The starting design was a 112-residue nanobody directed against a glutaredoxin from Gammaproteobacteria, and it met the target with all three CDR loops and part of its framework. All structures and binding outcomes described here were predicted, not measured.

Target sequence: MKILEKIKNQISSNNIIIYMKGSPNNPKCGFSSKAVKIISYYTNKFVYIDVLENENIRSFLPQYSHWPTFPQIWINGKFIGGCDIIVKMFNNGELKKMINNKK

Starting nanobody: EVQLVESGGGLVQAGGSLRLSCVASGITLGIYPAAWYRQPPGNERDWVATIGGDSTYYADSVKGRFTVSRDNAKNTLYLQMNSLEPEDTATYYCWDSIYNIWGQGTLVTVSS

The predicted pose of the binder on its target:
Amino acid sequence: MKILEKIKNQISSNNIIIYMKGSPNNPKCGFSSKAVKIISYYTNKFVYIDVLENENIRSFLPQYSHWPTFPQIWINGKFIGGCDIIVKMFNNGELKKMINNKK
Amino acid sequence: EVQLVESGGGLVQAGGSLRLSCVASGITLGIYPAAWYRQPPGNERDWVATIGGDSTYYADSVKGRFTVSRDNAKNTLYLQMNSLEPEDTATYYCWDSIYNIWGQGTLVTVSS
């Protein structure tokens, strides 16, 4: 399977997927740590990919998203952004709406 | 309803400048990732620039010549294009990540 098809399948198959450095229980960078803490405040039903253990995804996801840094947060197939955007969405209440899957 | 409308395209001589606008209605552009793409005649749509939060990113072919920006008070995304080259000829589209929608495009033609 081409890596782009794998990434597309991961994004489409999961309501919330976080591409991060490390894991939720052992994050390897402060931005990944903050982003996953914020998501975890609202839900434990999310998937993560540790890009430090998935070199092909680390290399190809930025080409796909045109966003060069991690974490990358994808909700309901939509690219939400990184840590700074998640923080702003947490503070303005939009994250709660998006995680609750309001139509 | 949700809509993106591009404008500002036209015919320009090589070395010239144009500023494209993308006005959003039915949505607020806000801080979320938004982008410019372009489709040269007979070719696939290519990424040009992305803005999200306080960050901007550019394709190598346009770095130093193009600037993407956003005015949230006007709910508008901009692309300032300087030092235009014939290879920049394309229909330019804006894209919003949250609604995953595209505008109808604005044609830029750069003549030598």

Residues are numbered sequentially along each chain, not by an antibody scheme. In CDR1, Ile31 and Tyr32 lay against the target helix bearing Ile85, Lys88 and Met89, while Pro33 met target Trp67, Phe79, Ile80 and Ile85. Framework Trp47 and CDR2 residues Thr50 and Tyr57 covered the target's His66–Trp67–Pro68 loop. Binder Asp54 formed a salt bridge with target Lys88, and Ser97 in CDR3 hydrogen-bonded to the backbone of target Phe79.

## Candidate 1

Tyr32→Pro and Tyr57→Phe replaced two binder tyrosines, the first resting on target Ile85 and Met89, the second on Trp67 and Pro68. The pair outperformed the starting design in silico and became the parent sequence. Pro32 only grazed the target, while Phe57 kept the tyrosine's contacts. Proline may have stiffened CDR1, but the two effects were not separated.

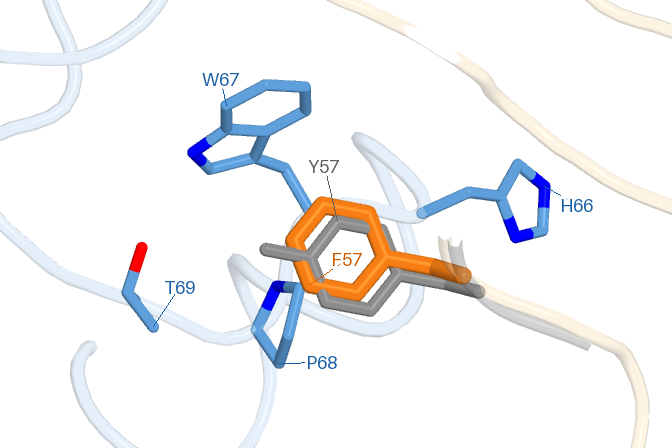
Tyr57→Phe, with the old side chain gray, the new one orange, and target residues including Trp67 and Pro68 blue. Throughout, dashed lines are the polar contacts of just the one model drawn; the text follows the consensus of the predictions, so the two can differ.

## Candidate 2

Gly52→Asn added a side chain where the binder brushed target Trp67 and Ile85, and Asp54→Glu lengthened the partner of target Lys88. This candidate underperformed the parent sequence by a wide margin in silico. It could not be placed reliably on the target, perhaps because of crowding at position 52 or a displaced salt bridge.

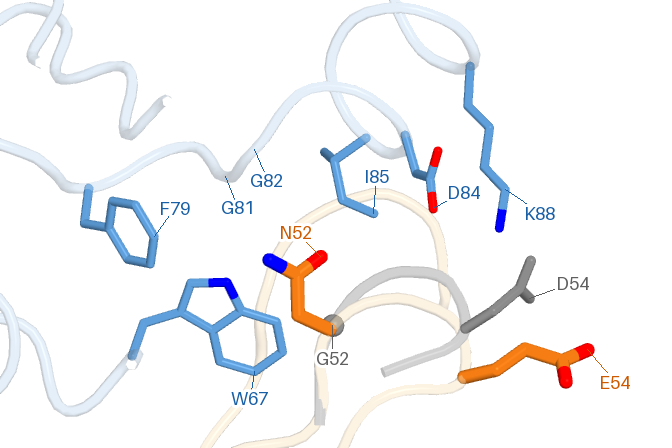
Gly52→Asn and Asp54→Glu near target Trp67, Ile85 and Lys88.

## Candidate 3

Pro33→Arg altered a CDR1 residue that now rested on target Phe79 and Ile85. In silico it underperformed severely, with no dependable binding mode. A long, charged side chain probably suited this nonpolar patch poorly.

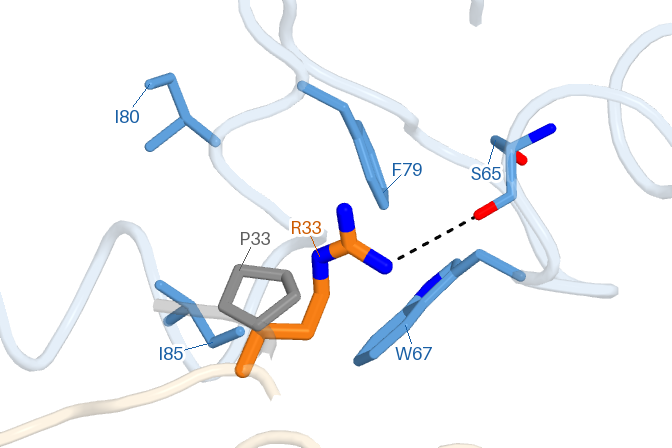
Pro33→Arg beside target Trp67, Phe79 and Ile85.

## Candidate 4

Gly52→Phe and Asp54→Trp put aromatic rings in place of the glycine near target Trp67 and Ile85 and the aspartate paired with target Lys88. The result greatly underperformed in silico, and no convincing complex emerged. Added bulk, lost charge or both could have been responsible.

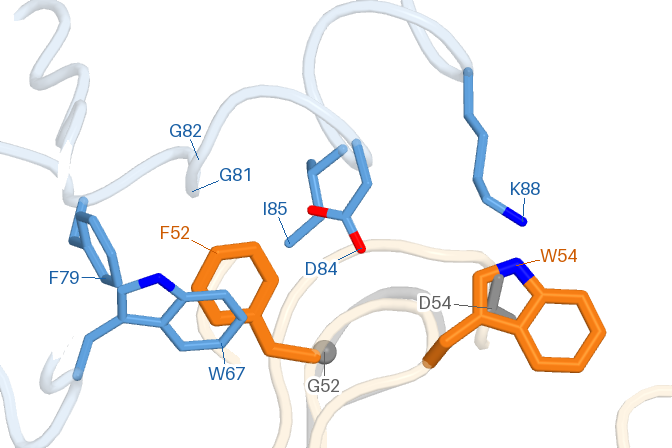
Gly52→Phe and Asp54→Trp laid onto the earlier design's pose, with target Trp67, Ile85 and Lys88.

## Candidate 5

Gly53→Gln changed the next CDR2 glycine, which lightly touched target Ile85. The candidate underperformed heavily in silico. Its placement was uncertain, and the loop may have needed glycine's small size or backbone freedom.

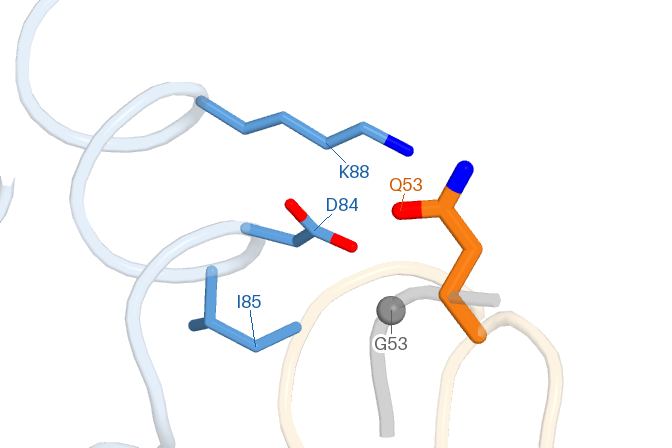
Gly53→Gln near target Asp84, Ile85 and Lys88.

## Candidate 6

Phe57→Trp enlarged the binder ring lying on target Trp67 and Pro68. It underperformed the parent sequence by a large margin in silico and yielded no trustworthy pose. The indole was possibly too large for this site.

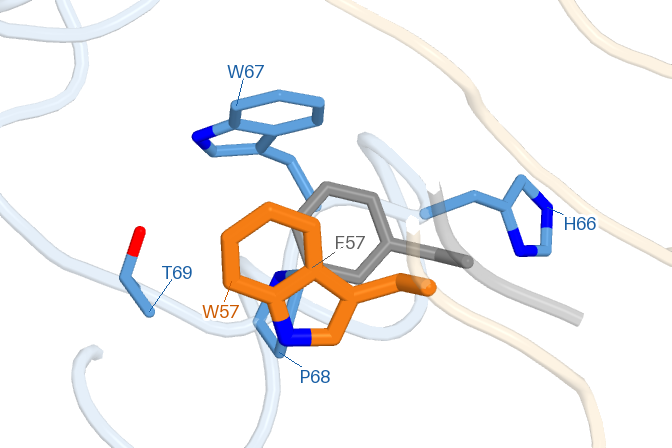
Phe57→Trp beside target His66, Trp67, Pro68 and Thr69.

## Candidate 7

Pro33→Lys, at the contact with target Phe79 and Ile85, was combined with Asp54→Glu, at the bridge to target Lys88. Together they underperformed sharply in silico, leaving the binding mode unresolved. This agreed with position 33 disfavoring a long cation, although the glutamate may also have contributed.

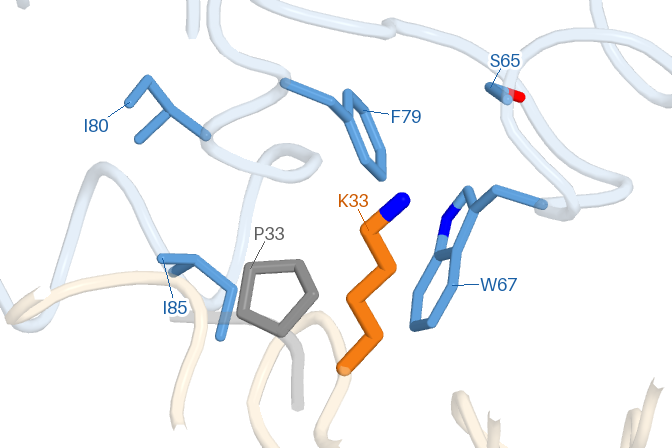
Pro33→Lys beside target Trp67, Phe79 and Ile85.

## Candidate 8

Ile31→Leu moved the branch point of a CDR1 side chain that contacted target Ile85 and Lys88. The change outperformed the parent sequence in silico and was carried forward. Leu31 lay against target Lys88 and Met89, while binder Pro33 lost its contact with Ile85, and a backbone hydrogen bond between binder Ile98 and target Lys78 disappeared. Leucine's fit against the flexible, nonpolar methionine may have outweighed these losses.

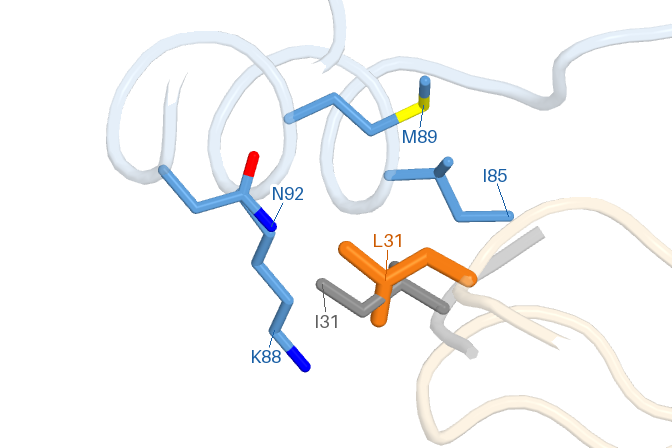
Ile31→Leu with target Ile85, Lys88, Met89 and Asn92.

## Candidate 9

Thr50→Val exchanged a hydroxyl for a methyl group where CDR2 met target Trp67. In silico, the candidate underperformed drastically and had no reliable placement. Because the two residues are nearly the same size, the hydroxyl probably mattered, though the contacts did not show how.

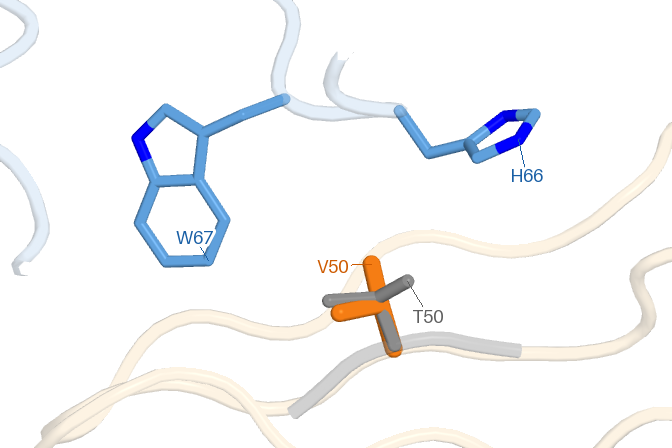
Thr50→Val beside target His66 and Trp67.

## Candidate 10

Phe57→Gln substituted a flexible amide for the ring covering target Trp67 and Pro68. It greatly underperformed in silico, with no well-defined complex. Those two target rings likely favored a flat, nonpolar partner.

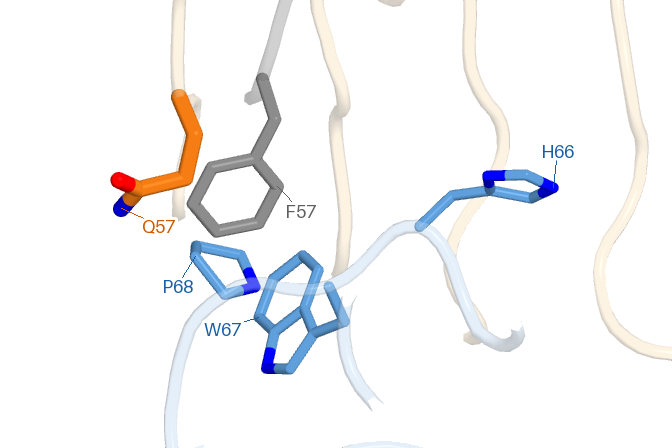
Phe57→Gln beside target Trp67 and Pro68.

## Candidate 11

Thr50→Gly removed the binder side chain resting on target Trp67. This candidate also underperformed severely in silico and lacked a credible pose. Taken with the valine result, it suggested that threonine supplied both useful shape and polarity.

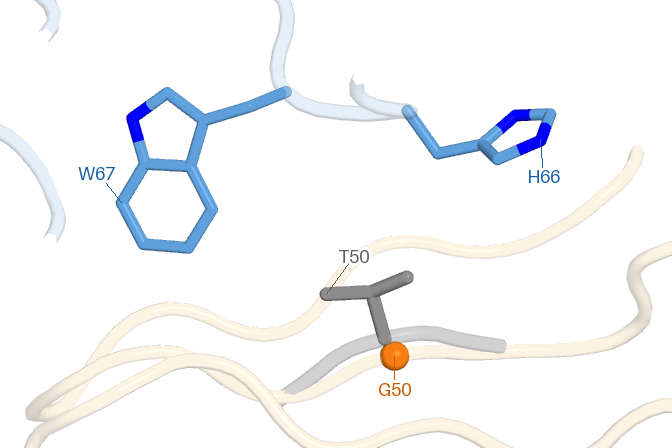
Thr50→Gly laid onto the earlier design's pose, with target His66 and Trp67.

## Candidate 12

Ile98→Leu reshaped the CDR3 side chain touching target Met98. It roughly matched the parent sequence in silico and was not retained. Leucine made the same contact, so either isomer appeared adequate.

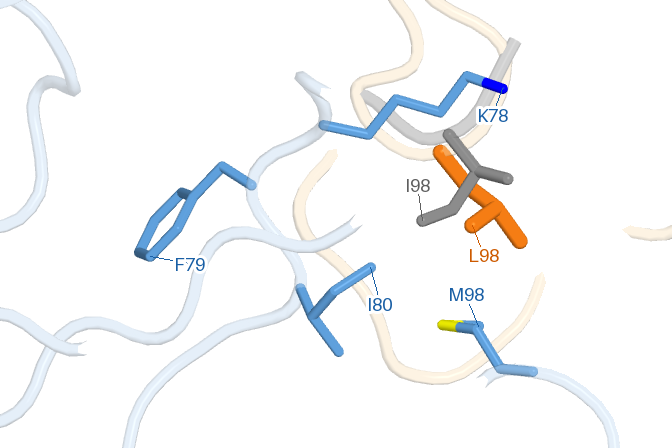
Ile98→Leu near target Lys78, Ile80 and Met98.

## Candidate 13

Asn100→Gln lengthened a CDR3 residue that had no persistent contact with the target. Outperforming in silico, this candidate became the new parent sequence. Gln100 hydrogen-bonded to the backbone of target Gly77, presumably because the extra methylene brought its amide within reach.

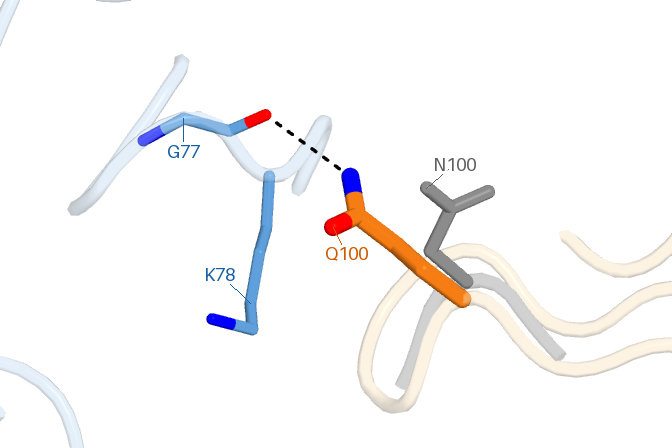
Asn100→Gln with target Gly77 and Lys78.

## Candidate 14

Pro32→Leu replaced the CDR1 proline, which by now sat against target Met89. The change underperformed in silico. Leu32 kept that contact and binder Pro33 regained target Ile85, but binder Leu31 lost Met89. The larger, less constrained residue may have shifted the loop.

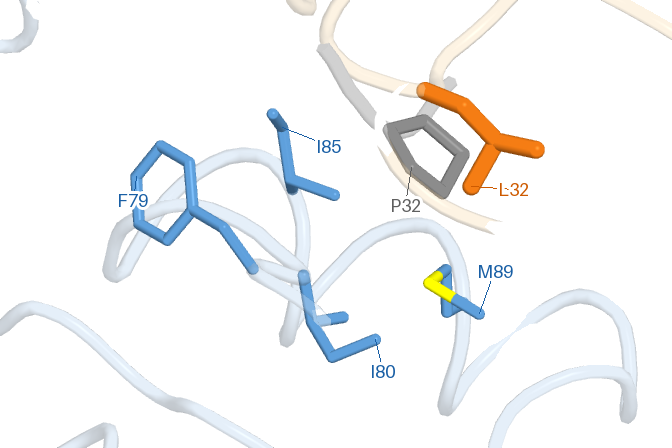
Pro32→Leu near target Ile80, Ile85 and Met89.

## Candidate 15

Gly53→Asn placed a short amide where the binder skimmed target Ile85. It underperformed the parent sequence in silico, even though Asn53 hydrogen-bonded to target Asp84 and Lys88 and pressed against Ile85 and Lys88. These contacts did not explain the decline; as with glutamine, giving up glycine may have strained the loop.

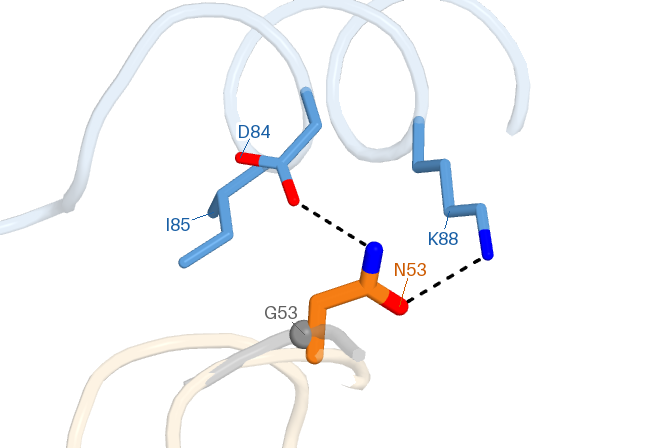
Gly53→Asn with target Asp84, Ile85 and Lys88.

## Candidate 16

Phe57→Trp, at the contact with target Trp67 and Pro68, recurred in a parent sequence now carrying Leu31 and Gln100. Once again it underperformed heavily in silico. Trp57 kept target Pro68 but lost Trp67, suggesting that the larger ring could not sit against both.

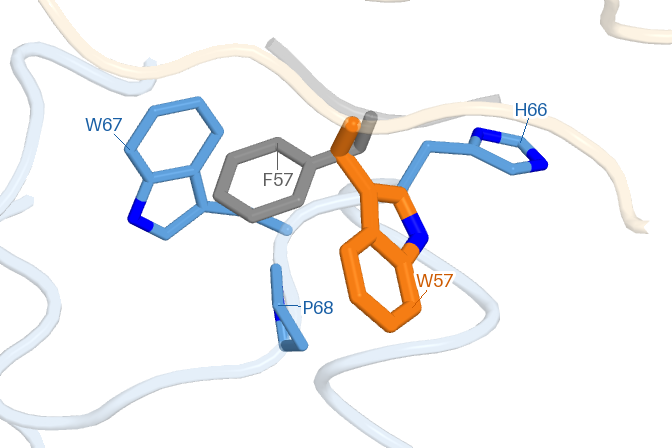
Phe57→Trp beside target His66, Trp67 and Pro68.

## Candidate 17

Phe57→Tyr restored a hydroxyl to the ring on target Trp67 and Pro68, while Ile98→Phe enlarged a residue then touching target Lys78 and Met98. The combination underperformed in silico. Tyr57 kept both partners, whereas Phe98 retained only Met98. Either the lost lysine contact or the added hydroxyl could have been the cause.

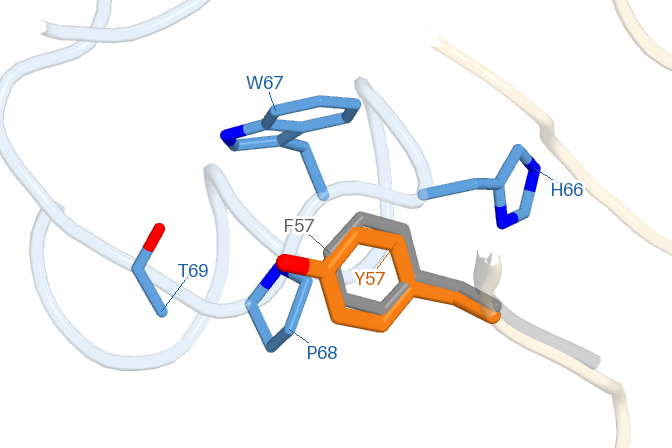
Phe57→Tyr beside target Trp67 and Pro68.

## The resulting design and the target's preferences

Candidate 13 was the best overall, carrying Ile31→Leu, Tyr32→Pro, Tyr57→Phe and Asn100→Gln. It far outperformed the starting design in silico, although its interface was predicted with only moderate confidence.

Final nanobody: EVQLVESGGGLVQAGGSLRLSCVASGITLGLPPAAWYRQPPGNERDWVATIGGDSTFYADSVKGRFTVSRDNAKNTLYLQMNSLEPEDTATYYCWDSIYQIWGQGTLVTVSS

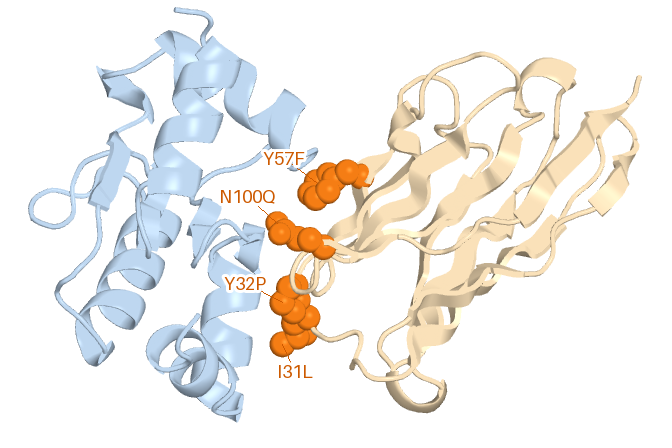
The final complex, with the target pale blue, the binder pale orange and the side chains that differ from the start as orange spheres.

Against the target's Trp67–Pro68 loop, the predictions favored threonine at binder position 50 and a single aromatic ring at 57, with phenylalanine in the best design. In CDR1 they favored nonpolar residues: Leu31 on target Lys88 and Met89, Pro32 on Met89, and Pro33 on Trp67, Phe79 and Gly81. In CDR3, isoleucine or leucine at 98 suited target Met98, and glutamine at 100 reached the backbone of target Gly77. Binder Trp47, Asp54 and Ser97 kept their original contacts, but their importance was not isolated, since Asp54 changed only alongside other residues and the other two never changed.

The predictions disfavored long cations at binder position 33, valine or glycine at 50, amides at 53, and tryptophan or glutamine at 57, as well as both joint replacements of Gly52 and Asp54. Overall, they favored keeping the CDR2 glycines and the close fit around target Trp67 while making modest adjustments of shape and reach in CDR1 and CDR3.